A tryptophan on a surface loop is the most distinctive residue of this site on a putative 4-hydroxy-4-methyl-2-oxoglutarate aldolase from Rhodobacterales. The binder is a helical minibinder of 75 residues. All structures and binding effects here are model predictions, and experiments might show otherwise.

Target sequence: MTKPLPSPPKYAIGPTPPPLDPETVETLRQCETTMLGHILYWGAMDPGIRANQGHGPRTVGRALTVQIPGPCSVMLHHAIGLAQPGDILVIDRLGDMRHACLGDGVAEAAMRQGIVGAIIDGPCTDGQELAELGFPVWCRGVSPMTTRMANLAGRAHVPVSVGGVAVLPGDAVLADADGVYVMQPGDAATVSDIALSRGRIVAERRRARGDDAPPLGQLSGASRMVNEAMEPNPTDI

Starting binder sequence: MTFEEYVAKKNYYAGIVEQARAEQVQMHDENGGTGVDEKKYAEAGEIASKANKEILKLVLIILKDDDIIQKDEFI

Computed backbone of the complex, before any changes:
Amino acid sequence: MTKPLPSPPKYAIGPTPPPLDPETVETLRQCETTMLGHILYWGAMDPGIRANQGHGPRTVGRALTVQIPGPCSVMLHHAIGLAQPGDILVIDRLGDMRHACLGDGVAEAAMRQGIVGAIIDGPCTDGQELAELGFPVWCRGVSPMTTRMANLAGRAHVPVSVGGVAVLPGDAVLADADGVYVMQPGDAATVSDIALSRGRIVAERRRARGDDAPPLGQLSGASRMVNEAMEPNPTDI
Amino acid sequence: MTFEEYVAKKNYYAGIVEQARAEQVQMHDENGGTGVDEKKYAEAGEIASKANKEILKLVLIILKDDDIIQKDEFI
């Protein structure tokens, strides 16, 4: 017979994660999310998490995870005060797609704490103003309906699920115009080094091909795969 | 190592990563987004990290193989 889990407290804050290695952060700043997409199979948030107003400058941060229900913004406001410079907010809305939890006022407060941007599994508001401030946001669109100080519940520095990706406090986040990629901090240095090495090789080969490149199926090997599958077995003919 | 062998090995480890991360998401969803078992969550994360490291080793190998890296550009 298993005991039921105790009811979670209204508000909870997990342990503060360690900072990301500064050299790793700098190497990741040279990467693109699409470079990671060629070498990793998990960690990309779903494409519904999109750069606000198309303003997705390459952004790297340590995940400051926040979990807020429905209309309640209490823990988000408190968690901004927990931030360290270089943090990026990763906000789990627990399925609420109607209430925007972050607009230009919250963004200005976040920027004063050294927060470099926000990833929201829900809408933002003040979309144009956010882009004008230079505060990058990846989210599911805009809404004029906002959260409020509803005093319901909230968590910070806890595991969250955003864009179908499990994000732990302190995870490394790379975000740009193509989306959001998350990786464990222990992997981030190796991932970023490999992504850059591969990227340089691919760029050099692309440049060397010029206008006289053979057809794509020849370059990729796809035409061989198709042709071999369509050919009769020589020994059976 | 052939390109087909590289892809097969990469897919094998990717499957392990996907399974472990899906378990983390399911743990989160089952608890209404609250109160996940942190030990089990961390154990799944470790499984994913180990499998990711195997994928990264494969990528390092193919960086030295002109034929495989050419094909890898388009996937």

Each mutant carries a substitution in the binder and is compared with the working design, the best so far, which at first is the starting sequence.

Were the binder to carry L60H, how would it fare against the target?

Prediction: Likely on par with the working design. L60, on binder helix 2, rests against the target's I194, whereas the more polar histidine only grazes it. Close hydrophobic contact here seems dispensable.

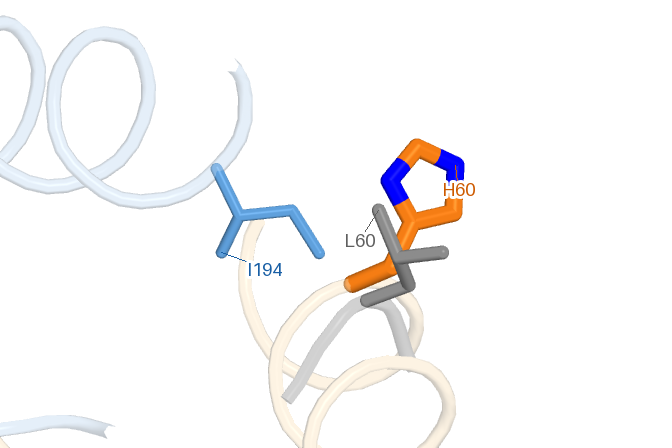
L60H beside target I194, with the old side chain in gray, the new one in orange and the target in blue. Throughout, dashed lines are the polar contacts of just the one model drawn; only those that persist from model to model count as bonds in the text.

Should I expect V59P to leave binding intact, or change it?

Prediction: Change it, for the worse. V59, on binder helix 2, nestles against target I39 and I194, and the proline mutant cannot be placed reliably on the target. Proline lacks the amide hydrogen that a helix needs, so it may distort this segment.

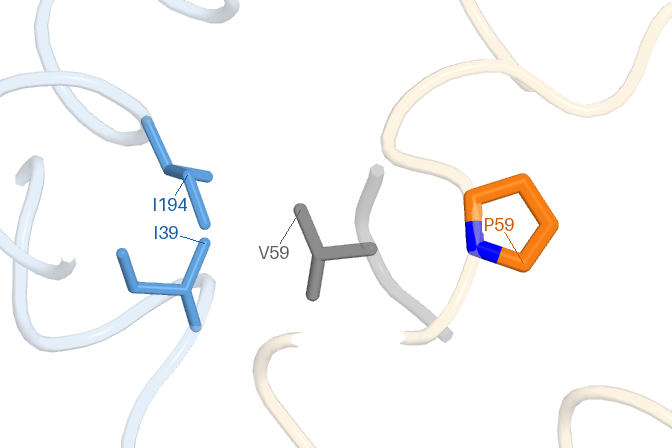
V59P laid onto the earlier design's pose, with target I39 and I194.

Does R21I leave binding intact?

Prediction: No, it is expected to impair binding. R21, on binder helix 1, lies against the target's tryptophan, W42; with isoleucine, the binding pose becomes uncertain. A short, branched side chain may cover the indole ring less well than a long arginine.

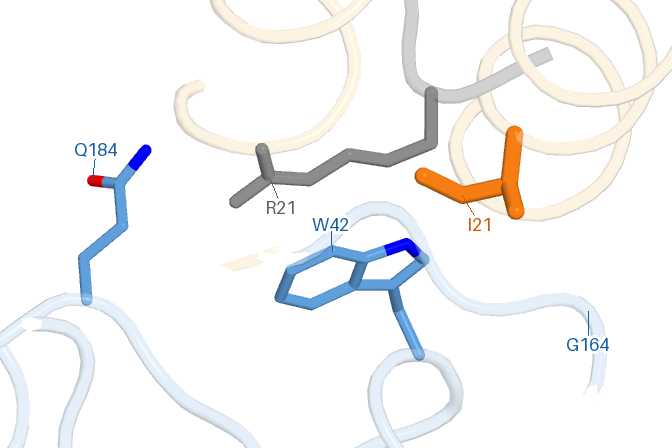
R21I with target W42, G164 and Q184.

Does binding get worse or better with Q70Y?

Prediction: Most likely neither. Q70, on binder helix 3, hydrogen bonds to target R205 and the backbone of L219. Tyrosine instead leans on R205, R209 and L219, and this packing may make up for the lost hydrogen bonds.

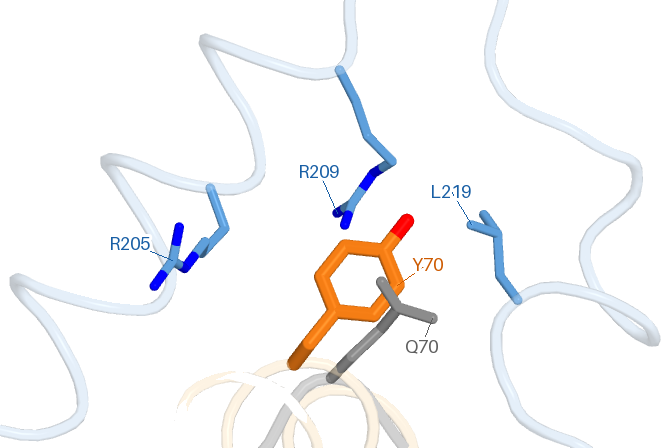
Q70Y among target R205, R209 and L219.

How would a binder carrying Q70E fare?

Prediction: Likely level with the working design. Glutamate trades the glutamine's hydrogen bonds for salt bridges to target R205 and R209, and still touches L219. The charge suits these arginines, but the cost of shedding water may cancel the benefit. The binder keeps Q70.

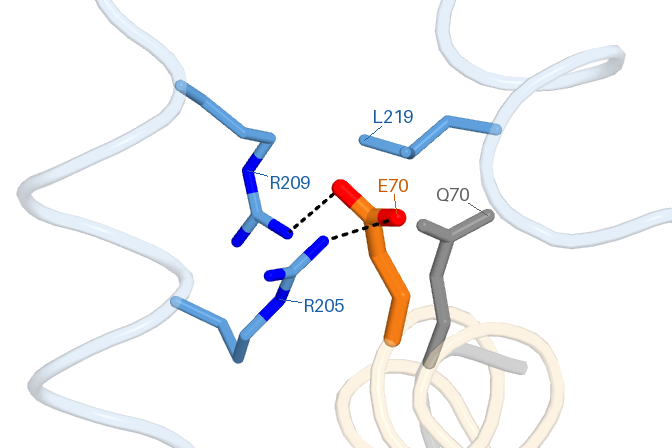
Q70E among target R205, R209 and L219.

Should I expect E18V to preserve binding, or alter it?

Prediction: Preserve it. On binder helix 1, valine touches target W42 as glutamate does, so the charge appears unnecessary. Elsewhere, binder N52 gains a hydrogen bond to target D187, while binder F3 and K71 lose their contacts.

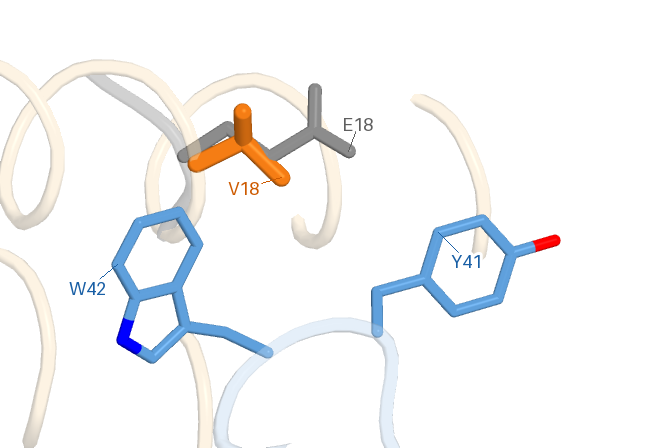
E18V next to target Y41 and W42.

Does I75Y leave binding intact?

Prediction: Yes, essentially untouched in the model. The binder's last residue, I75, only brushes target H38, and tyrosine finds no lasting partner. A larger ring seems to add little when it has nothing to settle against.

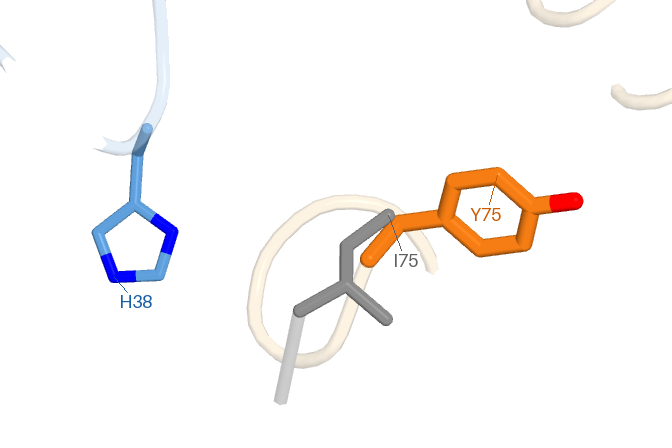
I75Y near target H38.

Can you tell me whether binding gets worse or better with T34Y?

Prediction: Probably neither. T34, in the loop after binder helix 1, touches target R155. Tyrosine keeps that contact and also reaches target L94, but the added surface brings no expected advantage, which the contacts alone do not explain.

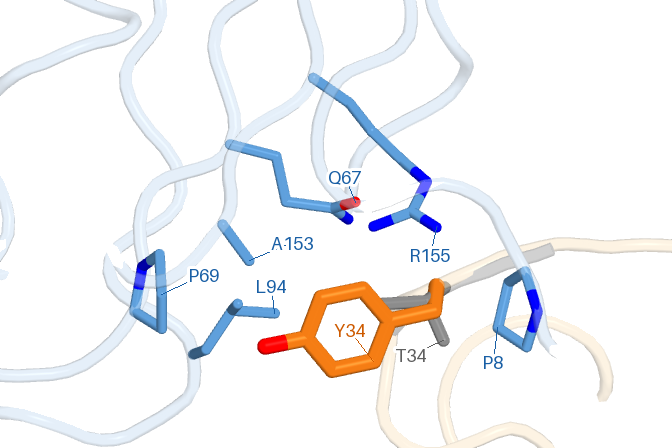
T34Y with nearby target residues, including L94 and R155.

Were the binder to carry S49L, how would it compare with the working design?

Prediction: Likely about equal. S49, on binder helix 2, hydrogen bonds to target Q184 and D187. Leucine has no hydroxyl and simply rests on Q184, while binder R21 picks up a hydrogen bond to that same residue, perhaps compensating.

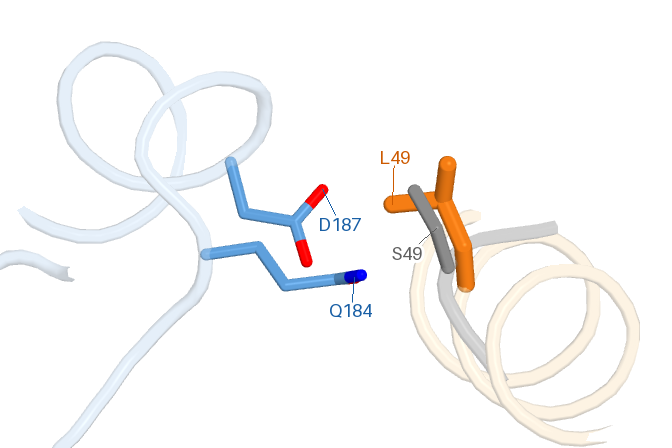
S49L facing target Q184 and D187.

Should I expect the binder substitution Y41F to leave binding intact, or change it?

Prediction: Leave it intact. Either ring at this helix 2 position sits against target P159 and L168. Both partners are nonpolar, which suggests that the ring supplies the contact and the hydroxyl is expendable.

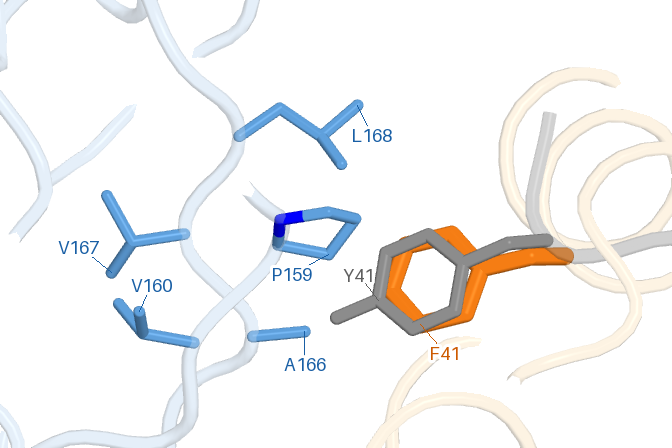
Binder Y41F with target P159, V160, A166, V167 and L168.

Does R21W leave binding intact?

Prediction: Yes, computed binding is about the same. Tryptophan keeps the arginine's contact with target W42 and adds a hydrogen bond to the backbone of target G164. Taken with R21I, this suggests that reach and a flat surface matter more here than charge. The working design is still the starting sequence.

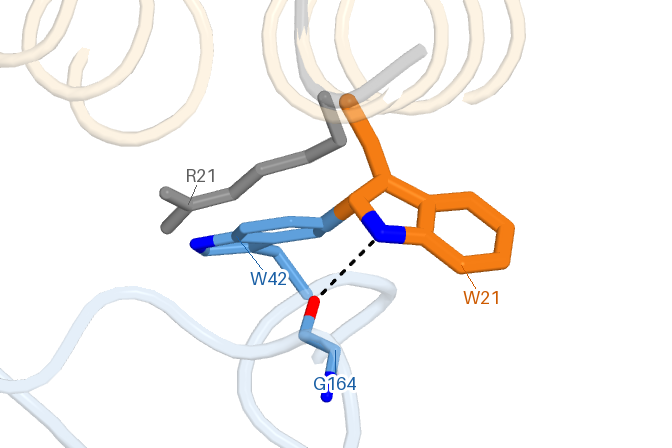
R21W with target W42 and G164, the old binder laid onto the new pose.

Does binding get worse or better with Q24M?

Prediction: Far better, most likely. Q24, on binder helix 1, touches target A166; methionine lies against target L168 instead, and the binder shifts. Binder N11 now meets target Y41, binder A14 meets target W42, and binder R21 hydrogen bonds to the backbone of target A166. In exchange, binder F3 leaves target M225, and binder H28 leaves target V160 and S161.

A flexible, nonpolar side chain plausibly suits this hydrophobic patch better than an amide, though the gain may also come from the reseating of helix 1. Q24M joins the working design.

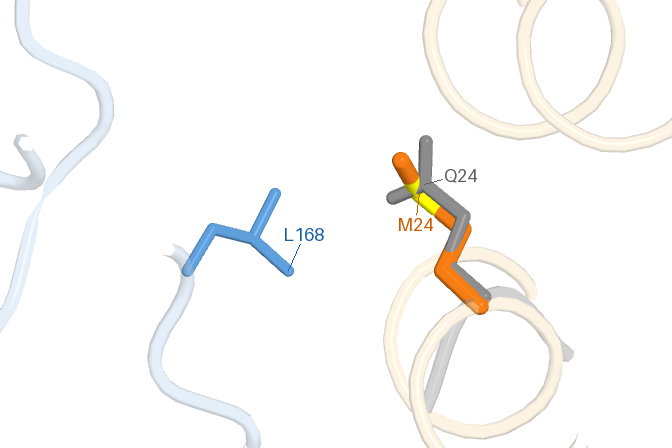
Q24M with target L168, the old binder laid onto the new pose.

Were the binder also to carry N31A, how would it fare?

Prediction: Likely far worse than the working design. Neither asparagine nor alanine at this position, late in binder helix 1, holds a stable contact with the target. Yet the pose moves: binder N11 loses target Y41, and binder A14 and E18 lose target W42, although binder E4 gains a salt bridge to target R224. The looser fit around W42 may be responsible, but local contacts do not explain the shift.

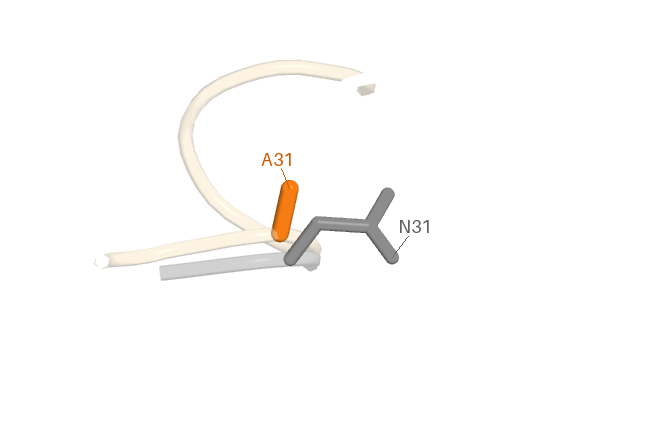
N31A with the old binder laid onto the new pose and no target residue close enough to draw.

Should I expect V17T to preserve binding, or alter it?

Prediction: Alter it, much for the worse. Threonine, on binder helix 1, still touches target W42 as valine does, but binder A14 and N52 lose their hold on that tryptophan, including the hydrogen bond from N52. Threonine is close to valine in shape, with a hydroxyl replacing a methyl, so polarity beside the indole is the probable problem. The binder keeps V17.

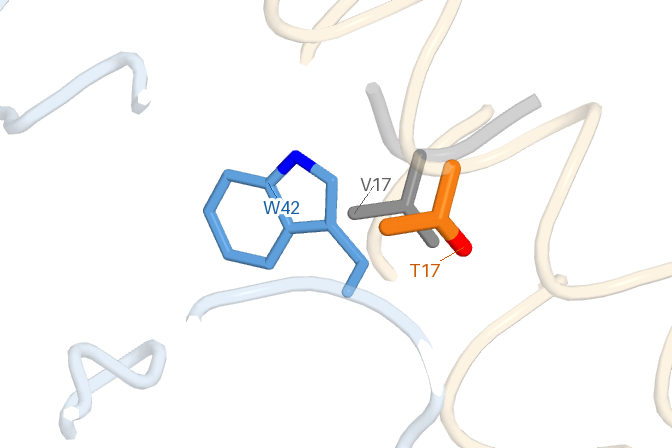
V17T against target W42.

Does I75S leave binding intact?

Prediction: Yes, and it is expected to improve it. In the working design, binder I75 now rests against target H38. Serine hydrogen bonds to H38 through its own backbone, while binder D72 gives up its backbone bond to that histidine. A small polar residue may let the chain end settle more easily, whereas bulky tyrosine makes no difference in the starting design. I75S is carried forward with Q24M.

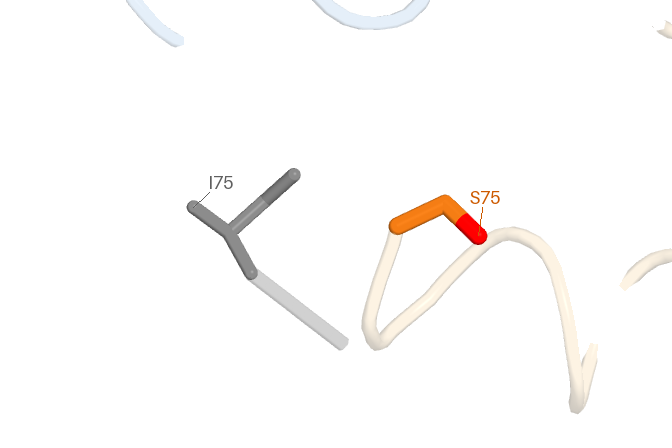
I75S with the old binder laid onto the new pose and no target residue drawn.

Can you tell me whether binding gets worse or better with I62M?

Prediction: Most likely neither. I62, on binder helix 2, has no persistent target partner, and methionine only skims target R198. Binder I69 gains contact with target I201 and binder E73 pairs with target R205, without evident benefit.

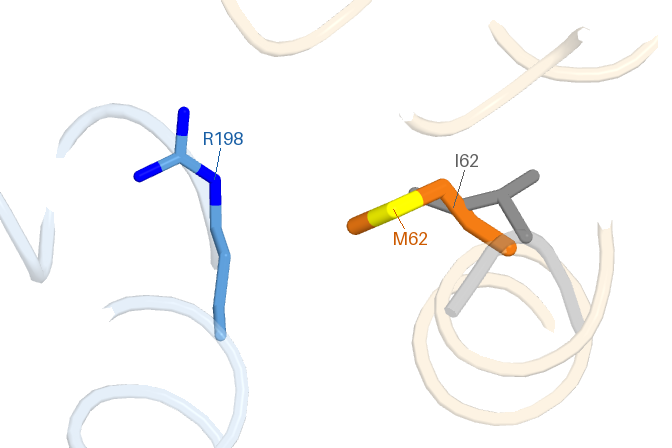
I62M near target R198.

How would a binder carrying L60K fare?

Prediction: Likely on par with the working design. Lysine lies against target I194 as leucine does, presumably using the hydrocarbon part of its side chain. Together with L60H, this points to a helix 2 position that tolerates polar residues.

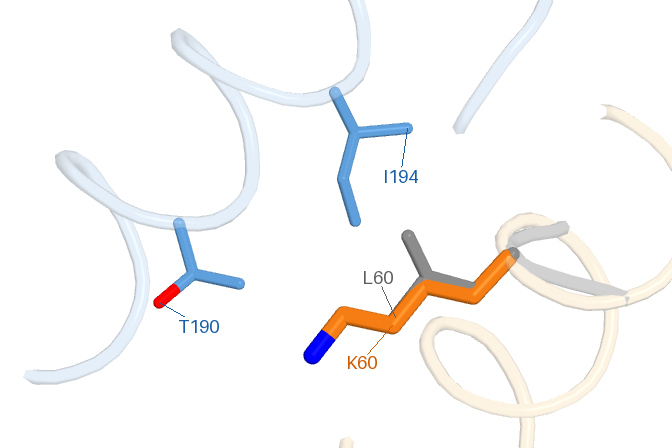
L60K beside target T190 and I194.

With I75S now in place, should I expect N31A to leave binding intact, or change it?

Prediction: Leave it intact. Again, neither side chain engages the target steadily. The contacts do not explain why the same substitution is so costly without I75S; its effect may depend on the rest of the sequence, or reflect uncertainty in the modelled pose. The binder keeps N31.

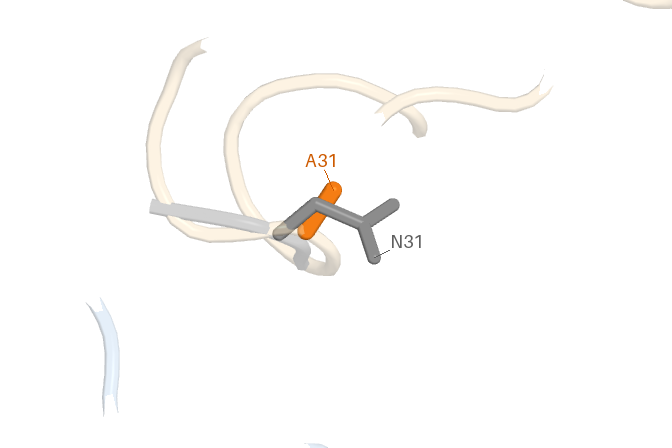
N31A, with no target residue close enough to draw.

The best design overall is Q24M+I75S, predicted to bind far better than the starting design.

Final sequence: MTFEEYVAKKNYYAGIVEQARAEMVQMHDENGGTGVDEKKYAEAGEIASKANKEILKLVLIILKDDDIIQKDEFS

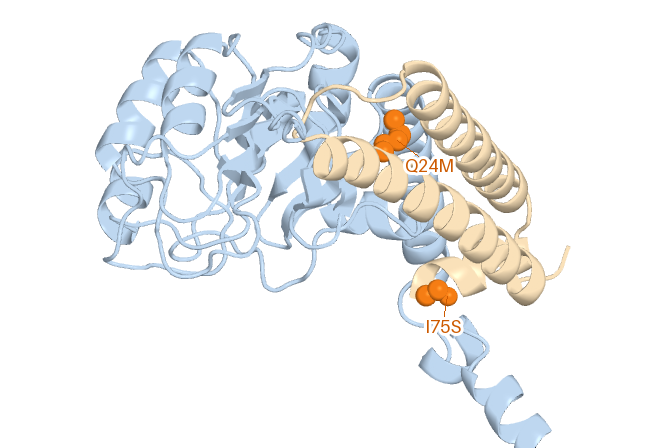
The final complex, with the target in pale blue, the binder in pale orange and the side chains from Q24M+I75S as orange spheres.

For this target, the predictions favor a binder that surrounds target W42 and covers the nonpolar patch at P159, A166 and L168. On the binder, that means nonpolar valine at 17, supported by A14 and a hydrogen bond from N52; a long or broad side chain, arginine or tryptophan, at 21; and methionine rather than glutamine at 24. Either tyrosine or phenylalanine serves at binder position 41.

Binder L56, V59 and L63 continue the modelled interface along the target helix bearing I194, and binder F74 covers target L216 and L219. The binder's acidic D66, D72 and E73 pair with target R205, R198 and R209, respectively. Of these binder positions only 59 is varied, so the case for the others rests on contacts alone. At the binder's end, near target H38, the predictions prefer a small serine.

They disfavor proline at binder position 59, a short branched residue at 21 and a hydroxyl at 17, and they leave alanine at 31 a risk. Binder positions 18, 34, 49, 60, 62 and 70 accept the substitutions tried, but extra packing or salt bridges there bring no predicted gain.